The starting design is an antibody Fv with no well-defined position on its target, a DUF503 domain-containing protein from Savagea. Every structure and binding effect described here is computed, and none is measured.

Target: MIVSYECTFFIPAVHSLKAKRSIVQRMVQRARQRYNVSVSEVDFQDVWQRATIAVVAVSETKAVAEREVERVLALFESEVEWELTELVKDYF

Starting Fv, the initial baseline: VH: QVQLVESGPEMRKPGESLKISCKTSGYNFIKYYIAWVRQLPGKGLQWMGIIDPDDGFIRYHPSVQGHVTMSTDSSLTTAYLQWSSLKASDTGIYYCARFSDDDDRPAGLDSWGQGTLVTVSS VL: DIQLTQSPDSLAVSLGERATINCKSSQSLLFSSNGKNYLAWYQHKSGQPPKLLFFWASTRYSGVSDRFSGSGSGTDFTLTIDNLQAEDVALYYCQHLYELPLNFGQGTKLEIK

Predicted structure:
Amino acid sequence: MIVSYECTFFIPAVHSLKAKRSIVQRMVQRARQRYNVSVSEVDFQDVWQRATIAVVAVSETKAVAEREVERVLALFESEVEWELTELVKDYF
Amino acid sequence: QVQLVESGPEMRKPGESLKISCKTSGYNFIKYYIAWVRQLPGKGLQWMGIIDPDDGFIRYHPSVQGHVTMSTDSSLTTAYLQWSSLKASDTGIYYCARFSDDDDRPAGLDSWGQGTLVTVSS
Amino acid sequence: DIQLTQSPDSLAVSLGERATINCKSSQSLLFSSNGKNYLAWYQHKSGQPPKLLFFWASTRYSGVSDRFSGSGSGTDFTLTIDNLQAEDVALYYCQHLYELPLNFGQGTKLEIK
């Protein structure tokens, strides 16, 4: 069972592409280290104040996989002034 | 002193490959993006793309995506622009420049190479 | 993509007079987080690489004459050259640094009348 979230954030404190990439890279690495997920920035790489991050987990059940992905979303929402603006969930 | 020194003029035929270079000195190479900017005959300045020497992040202008390749060698503090198959419409002058968008640096292309003339003709 | 439109495409100005070049952006270049407009101006003389004149719309780059000034905010920006000199004959470009791609304006040719 596979659970996939695409999470789009607005990051109003950032006005530098390098600063945005550094923050996003740090959060992606933190998610990989702490949880059993695949995670990457997948959209808005060209925009200073937006990022879409895809988070995917696989497990025996949808419930277990979704719990891991939800923990990653909570991590992102707890960090700095990240504002979730769009969330797309897919289950396979 | 900050310097960007580009490789010399090139003459090629359509379909040939080419790699031009931009050797930098006098600053911390990984603290700035390298931008490539071209001027085609009778045209203004056109931004082609940027590369971050720190982590290899690359973005191309859509008009050159898939036609050129940017790269860097941090040990040589050098950036490269490469074509696998030149077209006559590639004839022009190619500049490298450094760019930073950090608050403590100028938000612009503050140092430029001298330009590389590329001539592509039958 | 953000587009920059310069006006006029060319102008001729008498020595000692004022030249005014406008740049309009298809969207705002202002980041409210730091209050800065991410617009730069360049001078491009024949046979030389471009030279940065201004960044953040109105901040003069080191070594640029005080006869030059940059102004504007949001979508409308102006480069002004007072007391025009013969060495000011060049192409002038605006460029935004707000998001990728970092497009230039089409350029403005400045000539002596």

Residues are numbered sequentially along each chain, not by an antibody scheme. Those marked heavy or light belong to the binder.

The first mutant is heavy D101S, which trades an aspartate in CDR-H3 for a small neutral serine. With the baseline unplaced, the aspartate has no assignable partners. Flagging D101S: predicted to bind more loosely than the baseline. The mutant has no reliable placement either, so contacts cannot explain the loss.

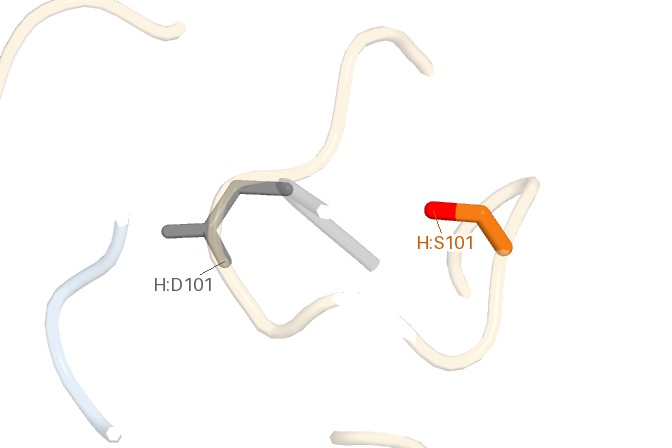
Heavy D101S with the old binder laid onto the new pose, the old side chain gray and the new one orange; target residues, blue in close-ups, are too distant to draw. The close-ups each come from a single predicted structure, whose polar contacts are dashed; some don't hold up in repeat predictions, and the text doesn't count them.

Heavy D101T replaces the same aspartate with threonine, a branched hydroxyl residue. In the model, D101T seems to diminish affinity. The placement stays uncertain, but two neutral polar replacements faring worse suggests that the carboxylate is useful.

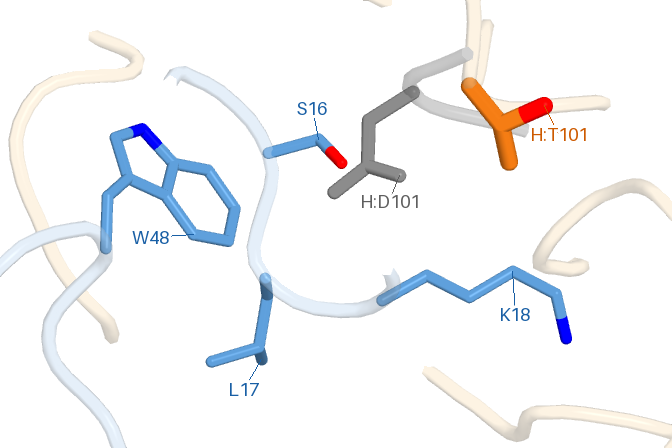
Heavy D101T with target S16, L17, K18 and W48.

Heavy R59Y/D101Y puts tyrosines in place of charged residues in CDR-H2 and CDR-H3, neither with known contacts. The predicted interface after R59Y/D101Y is plausibly less stable. No clear binding mode emerges, and the effects of the two substitutions cannot be separated.

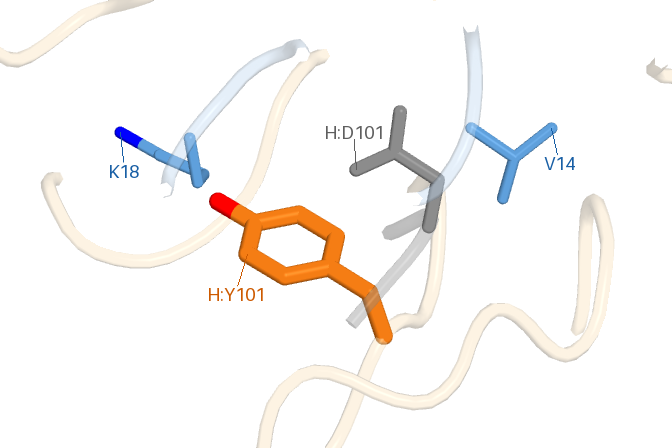
Heavy D101Y with target V14 and K18, the old binder laid onto the new pose.

Light Y98F removes the hydroxyl from a CDR-L3 tyrosine whose partners are undefined. With Y98F, the binder is expected to bind about as tightly. The complex remains unresolved. The hydroxyl appears to matter little in this background, and the baseline keeps its tyrosine.

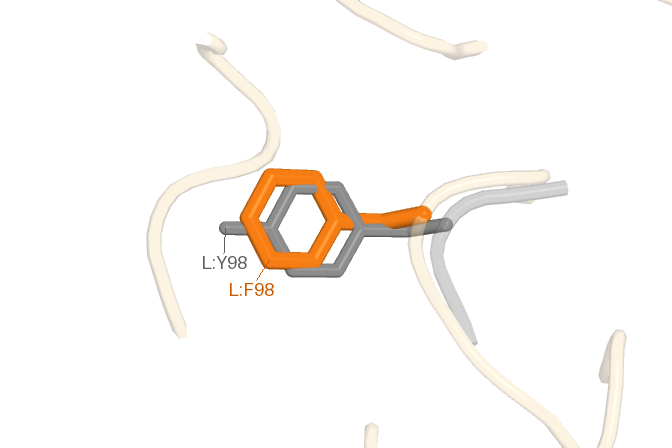
Light Y98F, with no target residue near enough to draw.

Light L100M exchanges a branched CDR-L3 leucine, also without assigned contacts, for flexible methionine. If L100M is introduced, binding to the target is predicted to weaken. There is no dependable geometry from which to read a cause.

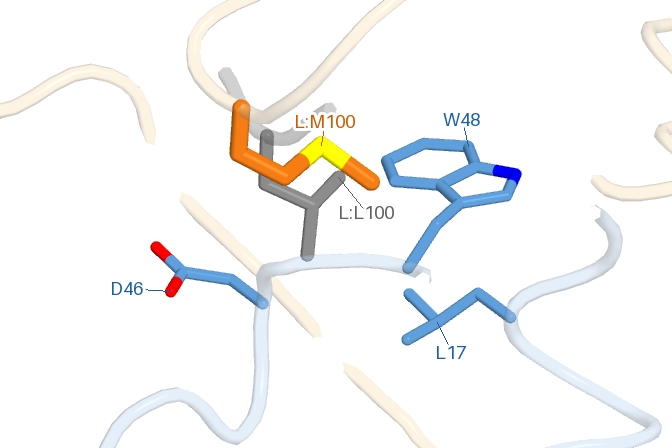
Light L100M with target L17, D46 and W48.

Light L102R turns another unplaced CDR-L3 leucine into a long, positively charged arginine. As for L102R, the modelled binder ends up binding worse. It still finds no definite site; charge may be unwelcome at this hydrophobic position, but no contacts confirm that.

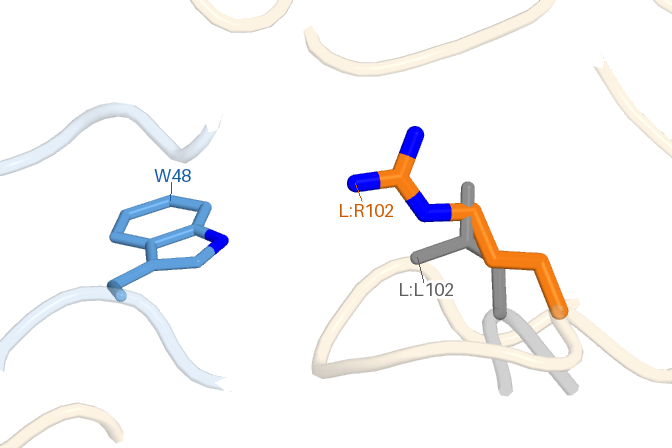
Light L102R with target W48.

Heavy F57V shrinks a CDR-H2 phenylalanine, its neighbours on the target unknown, to valine. Flagging F57V: probably looser than the baseline, by the prediction. The orientation remains uncertain, so lost aromatic surface is only a tentative explanation.

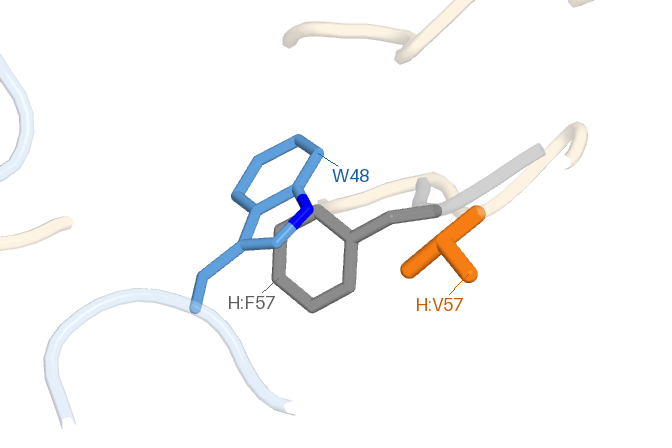
Heavy F57V with target W48, the old binder laid onto the new pose.

Heavy F57R/light E99M replaces that phenylalanine with arginine and a CDR-L3 glutamate with methionine. Neither old residue has established partners. The pair seems to lower computed affinity. The Fv is now more positive and no better placed, and either substitution could be responsible. The starting design remains the baseline.

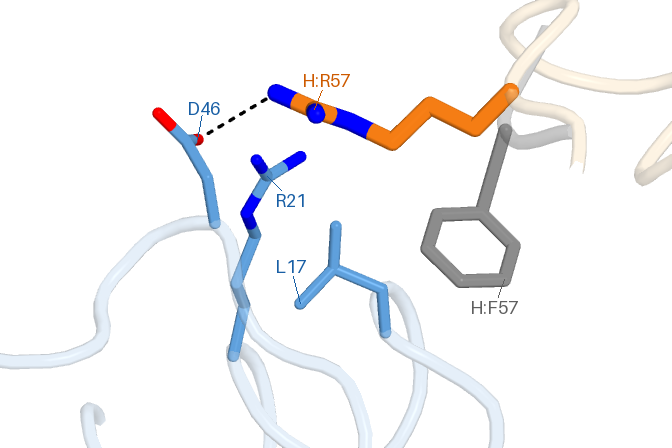
Heavy F57R with target L17, R21 and D46, the old binder laid onto the new pose.

Heavy Y33F takes the hydroxyl off a CDR-H1 tyrosine that has no assignable contacts. The modelled interface after Y33F is plausibly more stable, and this mutant becomes the baseline. The Fv now adopts a definite position, with heavy F33 resting against L17 and K18 in a target helix. A plain ring probably suits the leucine and the hydrocarbon stem of the lysine, with no hydroxyl to accommodate.

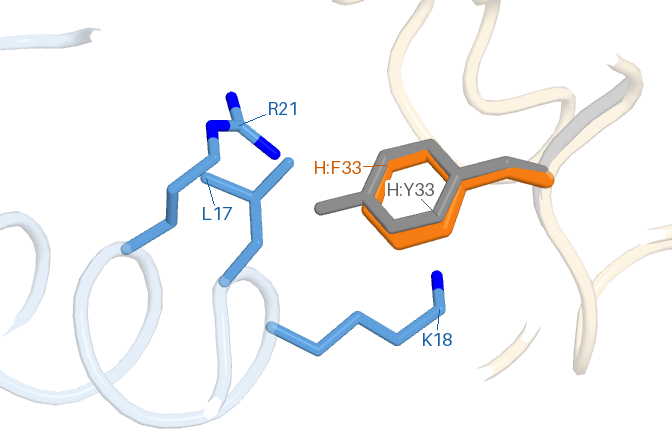
Heavy Y33F with target L17, K18 and R21.

Heavy D52R/light S33A alters both chains. Heavy D52, in CDR-H2, forms salt bridges with target K18 and R21, while light S33, in CDR-L1, lies against target A13 and hydrogen-bonds to target H15. With this pair, the binder is expected to bind much less tightly. The defined placement is lost. Arginine facing positive side chains is a likely source of repulsion, though alanine also removes a hydrogen-bonding group, and the blame cannot be divided.

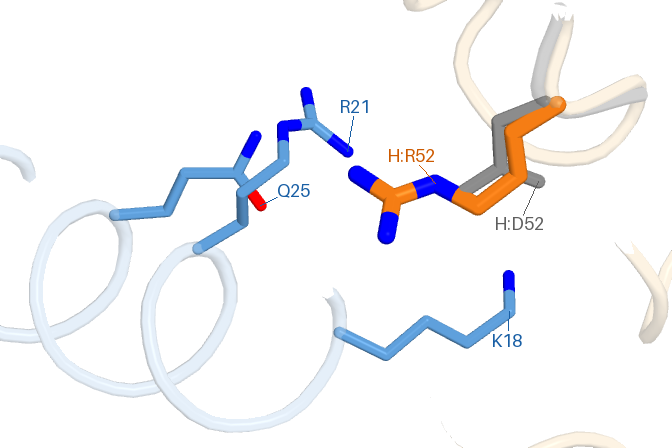
Heavy D52R with target K18, R21 and Q25, the mutant laid onto the earlier design's pose.

Heavy F33L substitutes leucine for the ring that touches target L17 and K18. If F33L is introduced, predicted binding weakens sharply. The Fv no longer settles on a site. Hydrophobicity alone appears insufficient here, and the broad, flat face of phenylalanine may be what fits the helix.

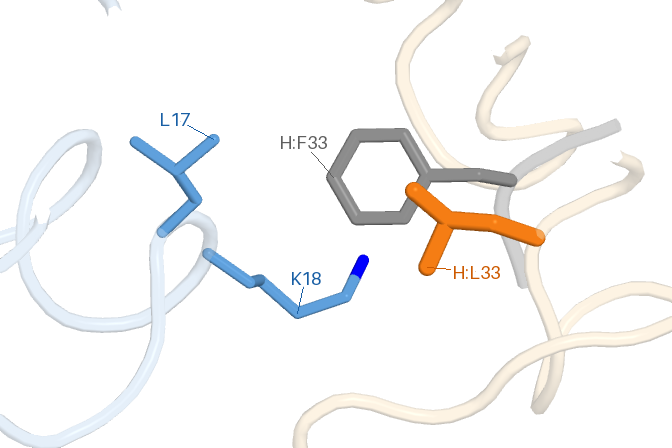
Heavy F33L with target L17 and K18.

Heavy D102K/light S33M changes a CDR-H3 aspartate that only grazes target S16 and K18, along with the serine that meets target A13 and H15. As for this pair, the binder ends up binding far worse in the model. Its position again becomes uncertain. The new lysine may repel target K18, and methionine is bulkier than serine and lacks its hydroxyl, but neither change is tested alone.

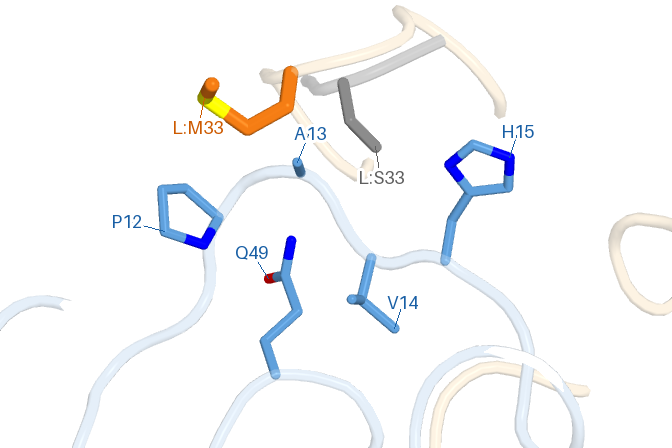
Light S33M with target P12, A13, V14, H15 and Q49, the mutant laid onto the earlier design's pose.

Heavy F57W/light S33T enlarges the ring lying against target L17 and R21, and adds a methyl group to the serine beside target A13 and H15. Flagging this pair: predicted to be far tighter than the baseline. Both substitutions are carried forward.

Heavy W57 keeps the old ring's partners and reaches target Q45. Light T33 retains the hydrogen bond to target H15, adds one to Q49, and leans on target P12 and H15 instead of A13. Elsewhere, heavy F33 now touches target R21. Heavy D101 gains hydrogen bonds from its own backbone to target S16 and to the backbone of target K18, while losing its bond to target W48. Heavy D103 loses its bond to target H15. Both substitutions plausibly fill more space while preserving useful chemistry, although their separate shares are not resolved here.

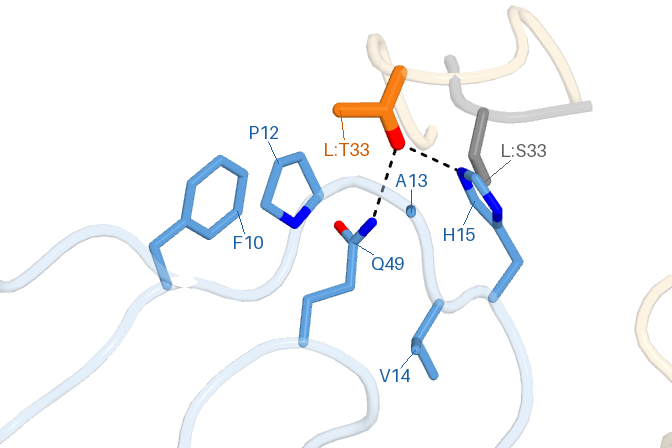
Light S33T with target F10, P12, A13, V14, H15 and Q49.

Heavy D101G strips the side chain from an aspartate that contacts target S16 and hydrogen-bonds to the backbone of target L17 and K18. D101G seems to diminish predicted affinity greatly. No reliable placement survives. A carboxylate is well suited to the exposed backbone NH groups at the start of a helix, whereas glycine offers no such side chain and may loosen the loop. This reading also fits the earlier losses with serine and threonine.

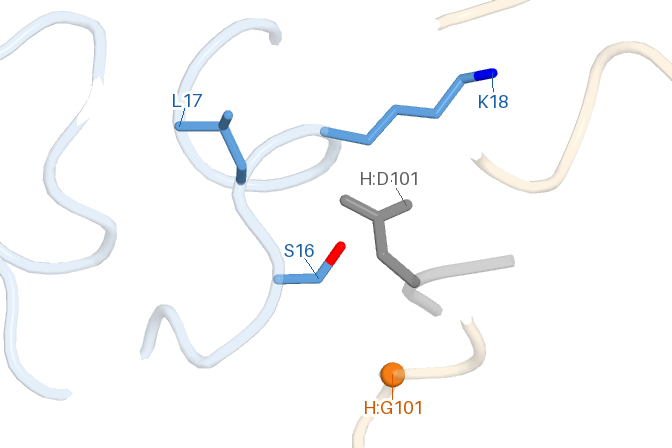
Heavy D101G with target S16, L17 and K18.

Light Y38K puts lysine in place of a CDR-L1 tyrosine that hydrogen-bonds to the backbone of target H15. The computed interface after Y38K is plausibly more stable, and the substitution joins the baseline. Light K38 keeps that backbone bond. Heavy D101 now touches and hydrogen-bonds to target W48, and heavy D102 bonds to target S16. In exchange, heavy D101 gives up its backbone-mediated bonds with target S16 and K18, and light T33 no longer presses against target H15. A flexible, charged donor may suit the backbone carbonyl better, but these mixed shifts do not identify a single cause.

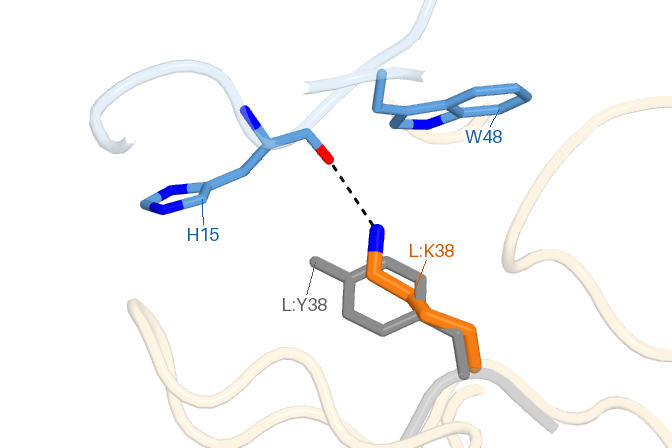
Light Y38K with target H15 and W48.

Heavy D102L/light T33V makes two polar positions hydrophobic. Heavy D102 hydrogen-bonds to target S16, and light T33 to target H15, Q49 and the backbone of P12. With this pair, the binder is expected to bind far less tightly. It stays in place, with heavy L102 against target K18 and light V33 against target A13 and H15, but the old residues' hydrogen bonds are gone. A regained bond from heavy D103 to target H15 apparently cannot compensate. Valine nearly matches threonine in shape, which points to lost polar bonding, though either position could dominate.

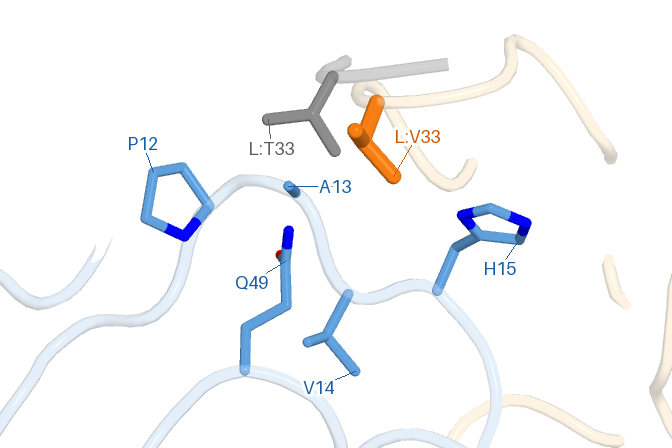
Light T33V with target P12, A13, V14, H15 and Q49.

Heavy W57Y swaps in tyrosine for the tryptophan spanning target L17, R21 and Q45. If W57Y is introduced, binding is predicted to weaken markedly. Tyrosine still touches target L17 and R21, but trades packing against Q45 for a hydrogen bond to its backbone, and heavy F33 loses contact with target R21. The wide indole surface seems worth more than the added bond, supporting a contribution from tryptophan to the earlier paired gain.

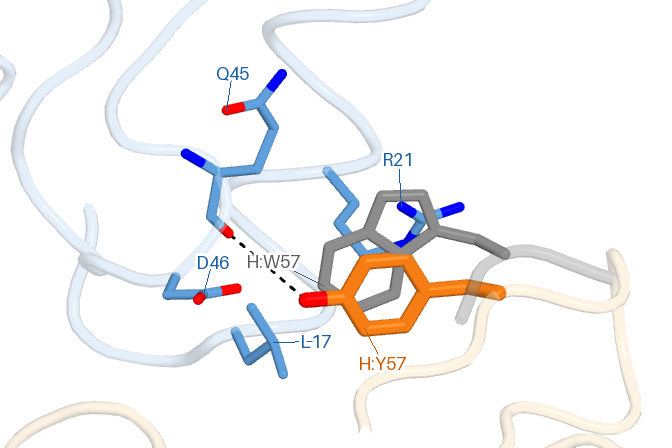
Heavy W57Y with target L17, R21, Q45 and D46.

Heavy F33Y/W57F restores the starting residues at two aromatic positions. Both baseline rings touch target L17 and R21, with heavy F33 also meeting target K18 and heavy W57 meeting target Q45. As for F33Y/W57F, the binder ends up with much worse predicted binding. Heavy Y33 hydrogen-bonds to target R21 instead of packing against it, and heavy F57 falls short of target Q45. The heavy I30 backbone loses its bond to target K18, while light L102 gains contact with target W48. Tyrosine is thus compatible with a defined complex in this background, but this pair of rings probably covers the helix less well.

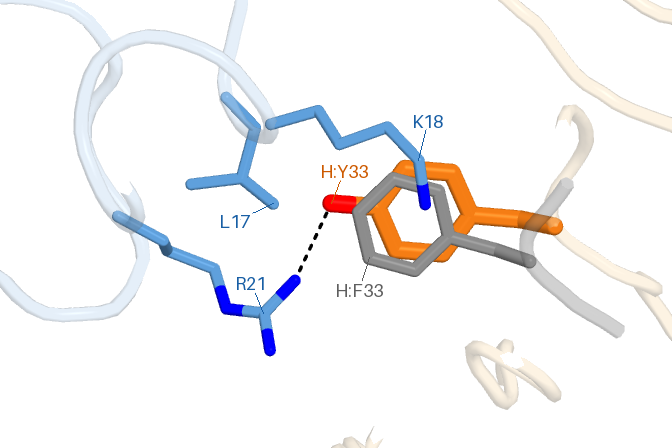
Heavy F33Y with target L17, K18 and R21.

The best design overall carries heavy Y33F/F57W and light S33T/Y38K. It has a well-defined modelled interface and is predicted to bind far better than the starting Fv.

Final Fv: VH: QVQLVESGPEMRKPGESLKISCKTSGYNFIKYFIAWVRQLPGKGLQWMGIIDPDDGWIRYHPSVQGHVTMSTDSSLTTAYLQWSSLKASDTGIYYCARFSDDDDRPAGLDSWGQGTLVTVSS VL: DIQLTQSPDSLAVSLGERATINCKSSQSLLFSTNGKNKLAWYQHKSGQPPKLLFFWASTRYSGVSDRFSGSGSGTDFTLTIDNLQAEDVALYYCQHLYELPLNFGQGTKLEIK

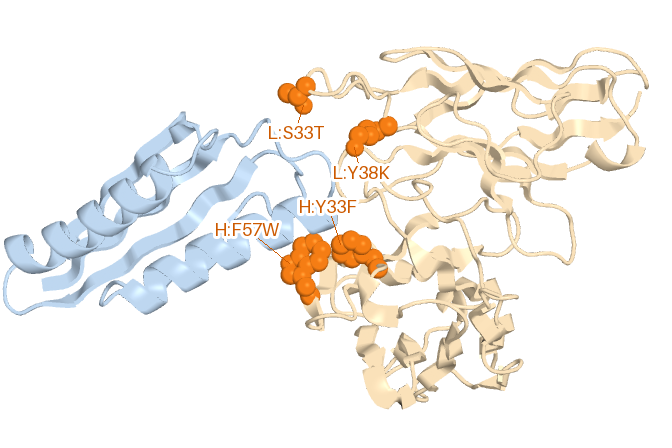
The whole final complex, with the target pale blue, the binder pale orange and side chains that differ from the start as orange spheres.

Against this target, the predictions favor aromatic cover over the helix, bordered by acidic residues. Phenylalanine at heavy 33 and tryptophan at heavy 57 together cover target L17, K18, R21 and Q45. Heavy D52 pairs with target K18 and R21, and heavy D55 pairs with target R21 and hydrogen-bonds to Q25. Heavy D101 bonds to the target's L17 backbone and W48, heavy D102 bonds to target S16, and heavy R59 supplies the opposite charge for target D46.

On the target's loops, the predictions favor well-placed hydrogen bonding: a compact threonine at light 33 for target P12, H15 and Q49, and lysine at light 38 for the H15 backbone. Light F31, N34 and L100 add packing around target H15, D46, W48 and Q49. The changes to avoid, on these predictions, are smaller side chains at heavy 33 or 57, loss of the aspartate at heavy 101, and light L100M or L102R, which were tried only in the starting design. Paired substitutions also argue, less directly, against positive charge at heavy 52 or 102 and against nonpolar residues at heavy 102 or light 33.